# Reading a Nanobody Interface Through Its Mutants

## The starting design

The starting design was a nanobody of 114 residues, modelled against an IrrE N-terminal-like domain-containing protein from Chloroflexota. Binding was never measured: every structure and outcome here is a computed prediction, however plausible. Residues are numbered sequentially along each chain, not by an antibody scheme.

Target: MALHDKVLPEDRVVASELTEALRGALVQDTLPCAAAFRLAEERNLPPLAVGQAADALEIRLSACQLGLFGYPGHAKGWATVAERPVSPALKAALLAAAGENRRLTCSQLWELAAQWEVPRLQLGHVADQLGIKIEGCQLGAF

Starting nanobody: QVQLQESGGGLVQAGGSLRLSCAASGSDVSDYPMGWYRQAPGKQREFVAISGVDDTLYAGSVKGRFTISRDNAKNTVYLQMNSLEPEDTAVYYCNVVDERRNYWGQGTQVTVSA

Structure prediction before any mutation:
């Protein structure tokens, strides 16, 4: 065992155990956002550490749970959400939450989705329709 | 310009009920979503309920216990709060949302004793 098998952030070296876990979690050669979060929980790692490890290994992230990235053939992942008029109540709640800045982070949207019992993908879709900038990907992708 | 005035707050024992009212003046708000938020001491203001023009949305923590309703003829929104718990203790704020601005009331205190 080489002394350098341990992970050092500045060197972009990923521990062998994490590398194997990441490669084992791939779906069609990409790491779905949900799979990255399950791996972070199982390994007691921050989600960002998993995203950084994936980046160091040149593993693409996929299936953003808010719909912003990782949907082959589409710019965004909202094709599976109903295209009929969006709930006026949901629009108003999101505008109030985003405030005058019209910005919400990924983690804020996840918390709102949980509190309002609304699917994450739907919330990402409505936020985008309202011109709310979604920032702060918990995995580091945006 | 819209002005909002909440009323109906007070002290109630756990398990009790209160009905909050929010009267809007200065403009007809019939076509705008109206809602309720609350802020407990030391906490951030949190969403409670909002009435869109034809739908509603509730926070999961109040579903089944709270009901939002409106009376457009009176330019007023209501929040019926049943099965109150000590954790519902907060200042309750009325809100009107238009595309450009949020209008907020002064708040009404709700205190739920064990």
């Amino acid at each position: 065992m080489a002394l350098h098998d341990k992970v050092l952030p500045e060197d972009r070296v990923v521990a062998s155990e994490l590398t194997e876990a990441l490669r084992g979690a791939l779906v069609q050669d990409t790491l779905p956002c949900a799979a990255a979060f399950r791996l972070a929980e199982e390994r007691n790692l921050p989600p960002l550490a998993v995203g950084q490890a994936a980046d160091a290994l040149e593993i693409r992230l996929s299936a953003c749970q808010l719909g912003l990235f990782g949907y082959p053939g589409h710019a965004k992942g909202w094709a599976t959400v109903a295209e009929r008029p969006v709930s006026p109540a949901l629009k108003a709640a999101l505008l109030a939450a985003a405030g005058e800045n019209r910005r919400l982070t990924c983690s804020q949207l996840w918390e709102l989705a949980a509190q309002w019992e609304v699917p994450r993908l739907q919330l990402g879709h409505v936020a985008d329709q309202l011109g709310i900038k979604i920032e702060g990907c918990q995995l580091g992708a945006f | 310009q819209v002005q909002l005035q909440e009323s109906g707050g007070g002290l109630v024992q756990a398990g009790g009920s209160l009905r909050l009212s929010c009267a809007a003046s200065g403009s007809d708000v019939s076509d705008y979503p109206m809602g309720w938020y609350r802020q407990a001491p030391g906490k951030q203001r949190e969403f409670v309920a909002i009435s869109g023009v034809d739908d509603t949305l509730y926070a999961g923590s109040v579903k089944g216990r709270f009901t939002i309703s409106r009376d457009n003829a009176k330019n007023t929104v209501y929040l019926q709060m049943n099965s109150l718990e000590p954790e519902d203790t907060a200042v309750y704020y009325c809100n009107v949302v238009d595309e450009r601005r949020n209008y907020w009331g002064q708040g009404t205190q709700v205190t739920v004793s064990a």

The nanobody lay across an alanine-rich target helix. In CDR2, I50 rested on the target's A89, A92 and A93, V53 on its P88, and L57 on its A89, L90 and W116. Binder D55 hydrogen-bonded to target S87 and the backbone of A89. P33 of CDR1 met target A92, while in CDR3, V97 met target A92 and L95, N102 met A96, and E99 made a backbone hydrogen bond to R102.

The framework took part too. F47 packed against target A93 and W116, G60 formed a backbone hydrogen bond with target Q115, and K63 made a salt bridge with target E117.

Each mutant was built on, and compared with, the best design so far, called the incumbent.

## G52P and N102T

G52 in CDR2 grazed target P88 and A89, and N102 in CDR3 packed against target A96. With proline and threonine in their places, predicted affinity fell sharply. P52 packed on P88 and A89, but T102 barely reached A96, and binder V53 lost its contact with P88. Proline may have distorted the loop, although the two substitutions cannot be judged separately.

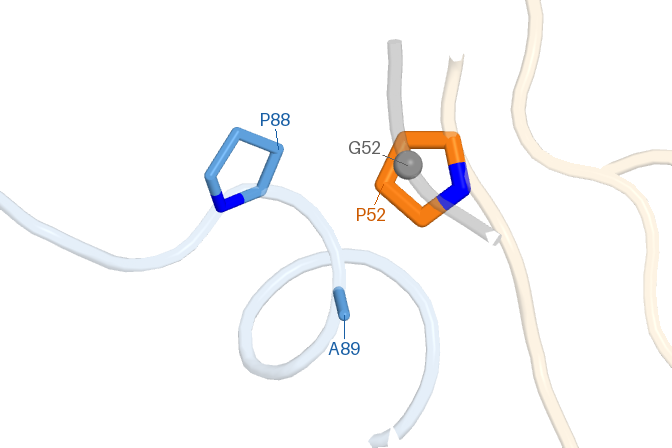
G52P beside target P88 and A89, with the old side chain gray, the new one orange and the target's residues blue. Here and below, any dashes link polar atoms that lie close in one sampled model; the text counts only contacts that most of the models share.

## Y58N

Y58 in CDR2, only lightly in touch with target W116, became asparagine. Predicted affinity stayed about level, and the starting design remained the incumbent. N58 grazed W116 just as the tyrosine had, suggesting that the aromatic ring contributed little.

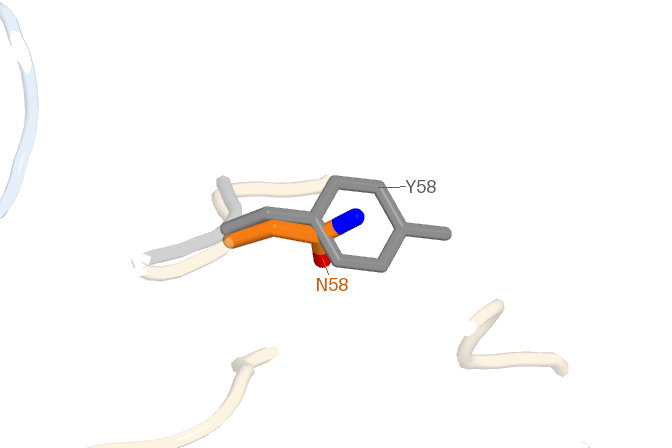
Y58N, with no target residue close enough to be drawn.

## R100E

This substitution reversed the charge of R100, a CDR3 residue with no steady target contact. The calculation disfavored the mutant. The glutamate found no steady partner either, so the contacts do not explain the loss.

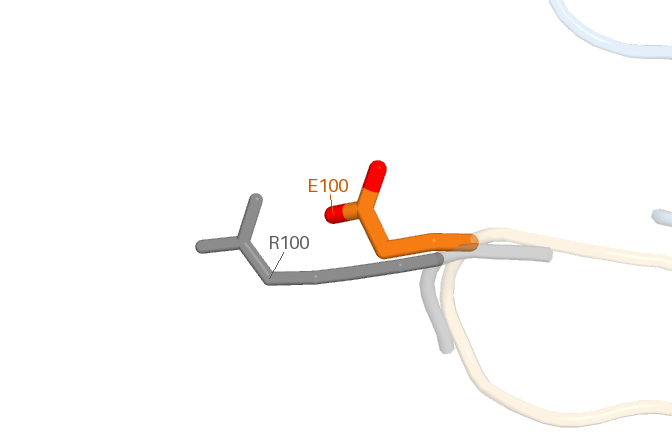
R100E, with no target residue near enough to show.

## I50L

I50 in CDR2 covered target A89, A92 and A93. Its isomer leucine made the nanobody far less likely to bind, by the model, and no reliable pose emerged. Leucine branches one carbon farther from the backbone, so the likely problem was shape: a surface of alanine methyl groups has little freedom to adjust.

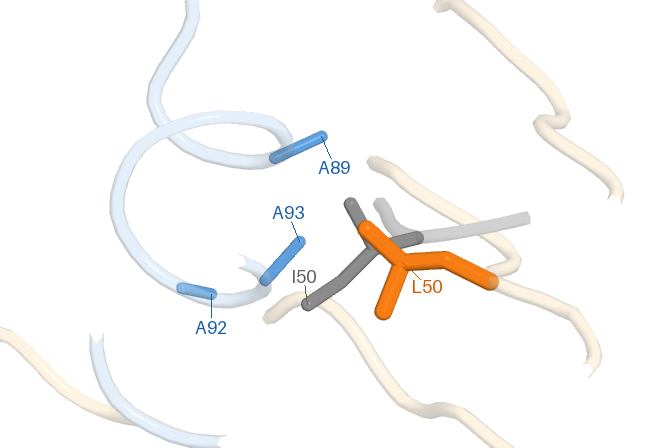
I50L with target A89, A92 and A93.

## L57T

L57 in CDR2, which bridged target A89, L90 and W116, was replaced by threonine. Predicted affinity dropped steeply, and the model could not place the nanobody with confidence. Shorter and more polar, threonine probably could not fill the hydrophobic space between the helix and the tryptophan.

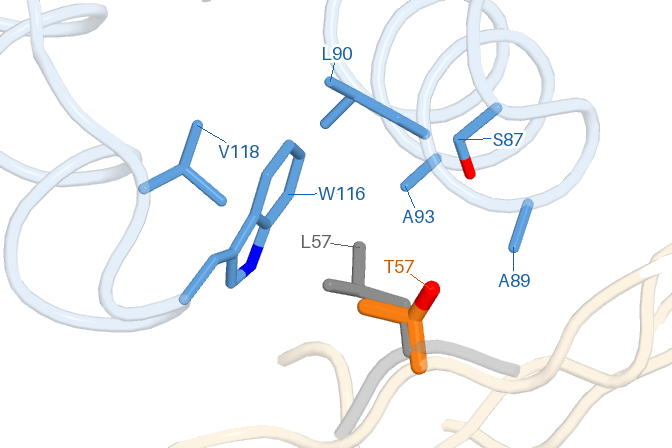
L57T laid onto the incumbent's pose, with target S87, A89, L90, A93, W116 and V118.

## V53T and T56P

In CDR2, V53 packed against target P88, and T56 brushed target A89. The calculation strongly disfavored the mutant carrying threonine at 53 and proline at 56, and it yielded no dependable pose. A hydroxyl at a nonpolar contact could have been responsible, as could a proline constraining the backbone next to binder D55.

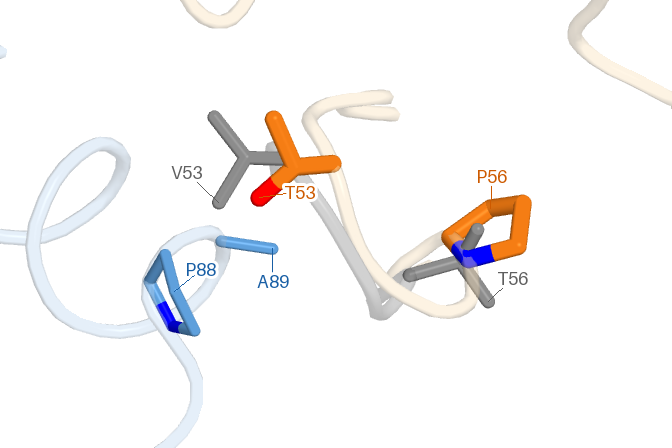
V53T and T56P with target P88 and A89.

## T56A

Here T56, with its marginal contact to target A89, was trimmed to alanine. Predicted affinity rose, and the mutant became the incumbent.

A56 still only brushed A89, and the new contacts appeared in CDR3. Binder R101 packed against target E100 and formed a salt bridge with it, while binder N102 gained a hydrogen bond to the backbone of target A96. The smaller residue may have let the nanobody settle differently, though that link is an inference.

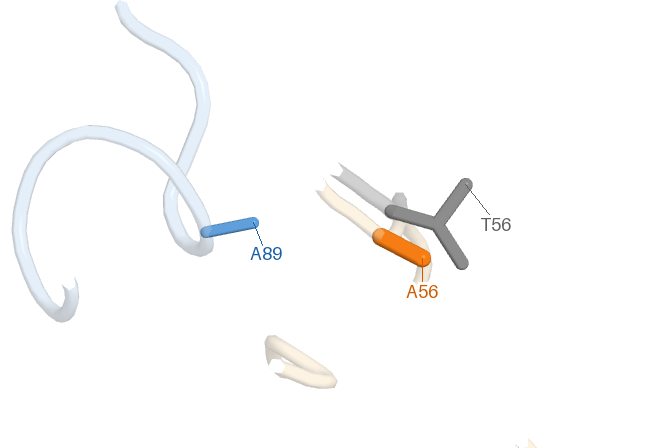
T56A beside target A89.

## G52S and D54E

G52 lay lightly against target P88 and A89, and D54, also in CDR2, barely reached P88. With serine and glutamate installed, the nanobody was more likely to bind, by the model. Both substitutions joined T56A in the incumbent.

S52 now packed on P88 and A89, and E54 on P88. A little added length at each position plausibly closed gaps at the start of the helix, but neither substitution was tested alone.

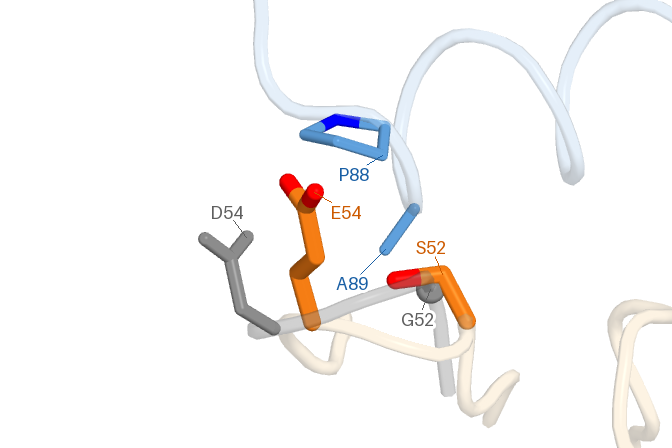
G52S and D54E with target P88 and A89.

## S52R and R100E

S52 packed on target P88 and A89. In this incumbent, binder R100 lay against target R102, placing two positive charges close together. Arginine at 52 with glutamate at 100 produced a large fall in predicted affinity and no trustworthy pose.

Relieving the repulsion might seem attractive, but R100E had already been disfavored on the starting design. Arginine was also probably too bulky for position 52, so both substitutions remained suspect.

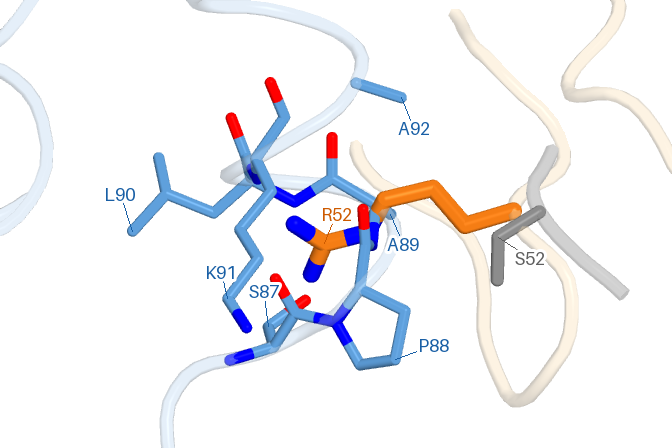
S52R laid onto the incumbent's pose, with target S87 through A92.

## I50V

Valine removed one carbon from I50, which still spanned target A89, A92 and A93. The mutant was disfavored by the calculation. V50 kept only the A89 contact, and binder R101 no longer packed on target E100. Valine shares isoleucine's branching, which may be why a pose survived here and not with leucine, but it seemed too short to cover all three alanines.

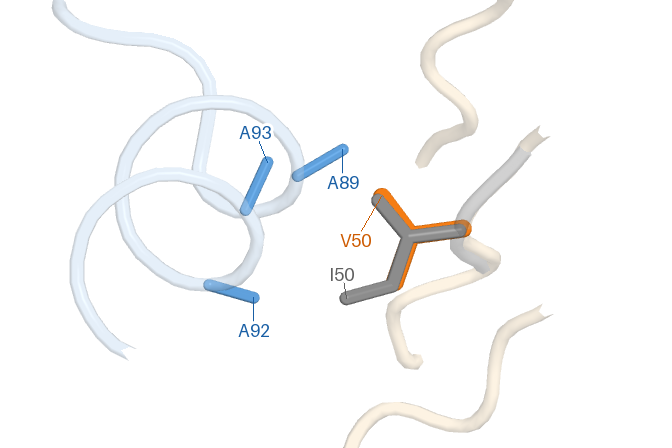
I50V with target A89, A92 and A93.

## D55S and V97G

D55 in CDR2 hydrogen-bonded to target S87 and the A89 backbone while packing on P88 and A89. V97 in CDR3 now rested on target A96. Changing them to serine and glycine left the nanobody much less likely to bind, by the model, with no convincing pose.

An aspartate is well suited to accepting hydrogen bonds at a helix's first turn, and serine may have been too short to do so. Glycine also removed a nonpolar contact, so either loss could have mattered.

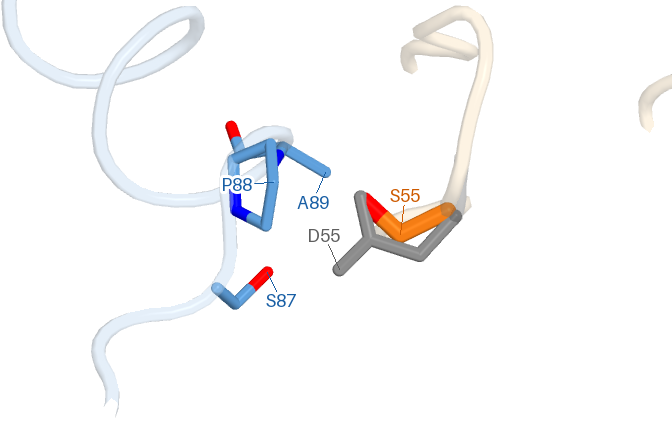
D55S laid onto the incumbent's pose, with target S87, P88 and A89.

## N95L

N95, at the base of CDR3, had no steady contact with the target. The calculation favored leucine there, and N95L was carried into the incumbent. The new side chain just reached target A96. A nonpolar group may suit this alanine-rich surface or support the loop, but so light a contact does not fully explain the gain.

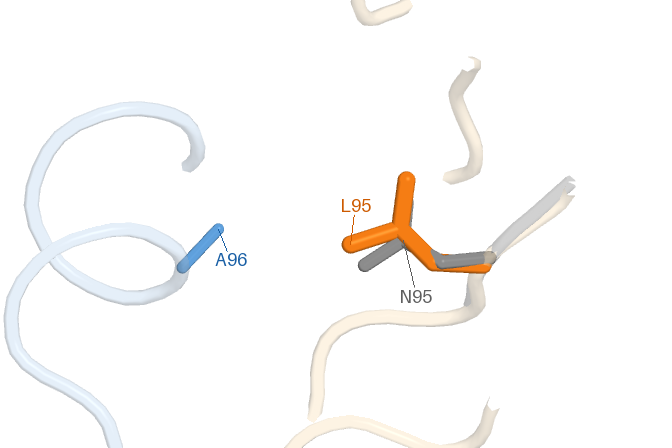
N95L near target A96.

## A56L

A56, which grazed target A89, was enlarged to leucine. Predicted affinity fell. L56 made no better contact with A89, and target A96 exchanged partners, gaining binder Y37 and losing binder V97. Since alanine outperformed both threonine and leucine, bulk here may shift the nanobody without adding useful packing.

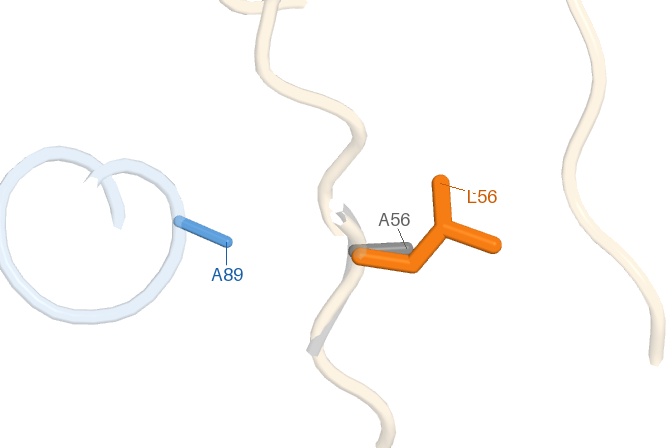
A56L beside target A89.

## S52M

Methionine replaced S52 against target P88 and A89. By the model, this mutant was far less likely to bind, and its pose was unresolved. As a lone substitution, it supported the inference drawn from arginine: position 52 seems to lack room for a long side chain, whether charged or nonpolar.

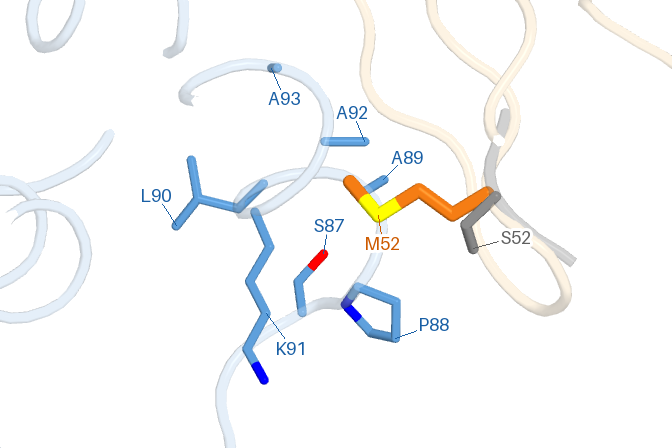
S52M laid onto the incumbent's pose, with target S87 through A93.

## V97E

Binder V97, packed against target A96, became glutamate. The calculation heavily disfavored the change and gave no confident placement. In the incumbent's pose, the carboxylate would have faced a nonpolar stretch of helix, probably giving up water without gaining a partner.

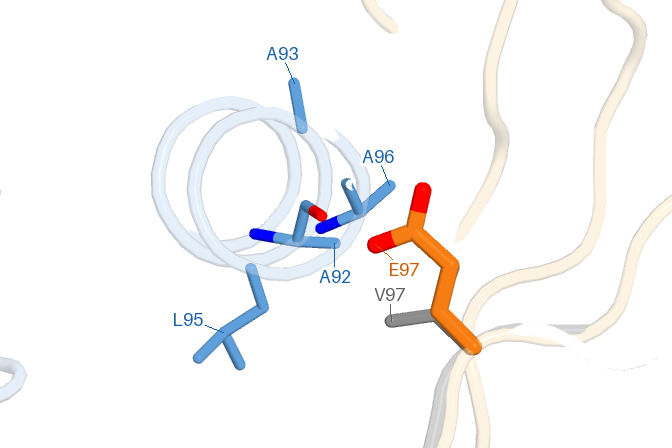
V97E laid onto the incumbent's pose, with target A92, A93, L95 and A96.

## V97M

The same valine on target A96 was exchanged for methionine, which is longer but still nonpolar. Predicted affinity plunged, again without a reliable pose. Charge alone therefore could not account for this position's sensitivity. Glutamate and methionine both extend farther than valine, suggesting that the site needs a compact side chain.

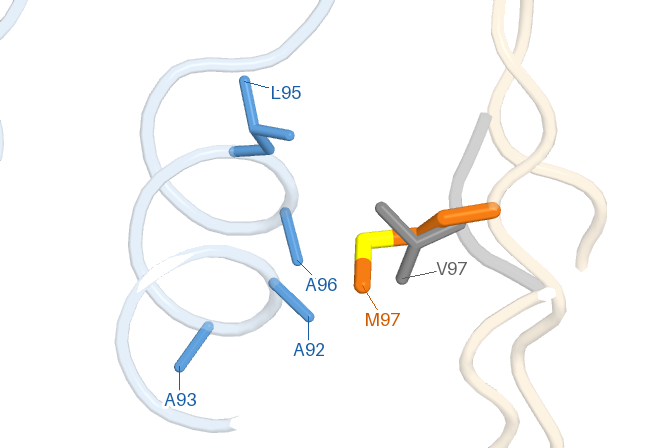
V97M laid onto the incumbent's pose, with target A92, A93, L95 and A96.

## I50K and D55V

I50 covered target A89, A92 and A93, and D55 held hydrogen bonds to target S87 and the A89 backbone. Lysine at 50 with valine at 55 was strongly disfavored by the calculation, which settled on no clear pose. One substitution put a charge on a nonpolar patch and the other removed hydrogen-bond acceptors, and either could plausibly have sufficed.

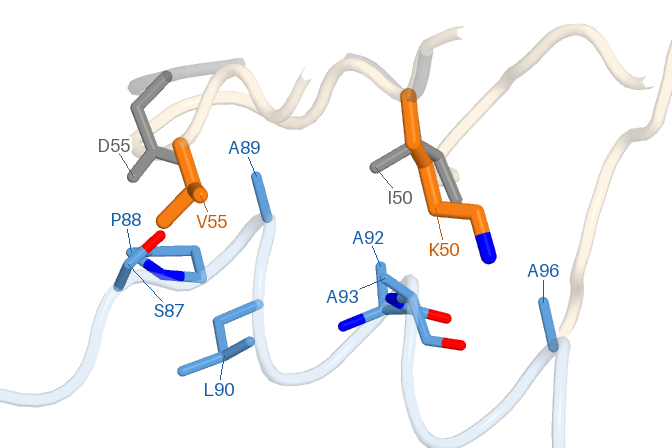
I50K and D55V laid onto the incumbent's pose, with target S87, P88, A89, L90, A92, A93 and A96.

## The resulting design

The best design carried G52S, D54E, T56A and N95L. Its predicted affinity was far above that of the start, and its interface was modelled with confidence.

Final nanobody: QVQLQESGGGLVQAGGSLRLSCAASGSDVSDYPMGWYRQAPGKQREFVAISSVEDALYAGSVKGRFTISRDNAKNTVYLQMNSLEPEDTAVYYCLVVDERRNYWGQGTQVTVSA

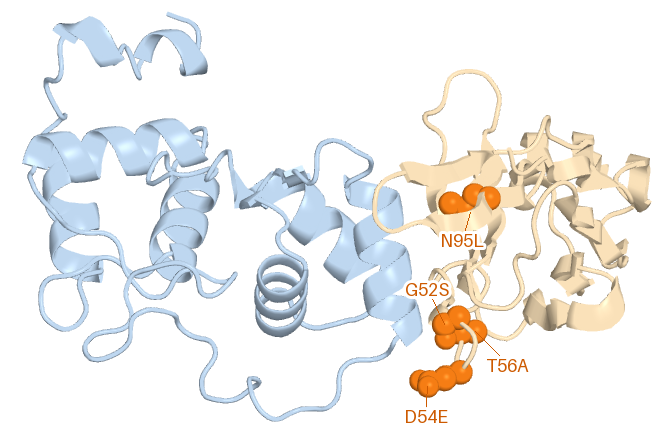
The final complex, with the target pale blue, the binder pale orange and the side chains that differ from the start as orange spheres.

## What this target wants

The predictions favored a close nonpolar fit along the target helix from P88 to A96 and against W116. On the binder, this meant isoleucine at 50, leucine at 57 and compact valine at 97, supported by P33 and F47. Leucine was preferred to asparagine at 95. Near the start of the helix, the calculation favored serine at 52 together with glutamate at 54, and a small alanine at 56.

Polar contacts bordered this patch: binder D55 with target S87 and the A89 backbone, G60 with target Q115, K63 with target E117, R101 with target E100, and N102 with the target A96 backbone. These appeared worth preserving, although none was tested in isolation.

The predictions argued against long side chains at binder positions 52 and 97, bulk at 56, reshaping or shortening I50, threonine at 57, and glutamate at 100. Prolines in CDR2 and replacements of D55 also fared poorly, though only in double mutants. On this alanine-rich surface, hydrophobicity alone was not enough, and the model favored side chains whose length and branching also fit.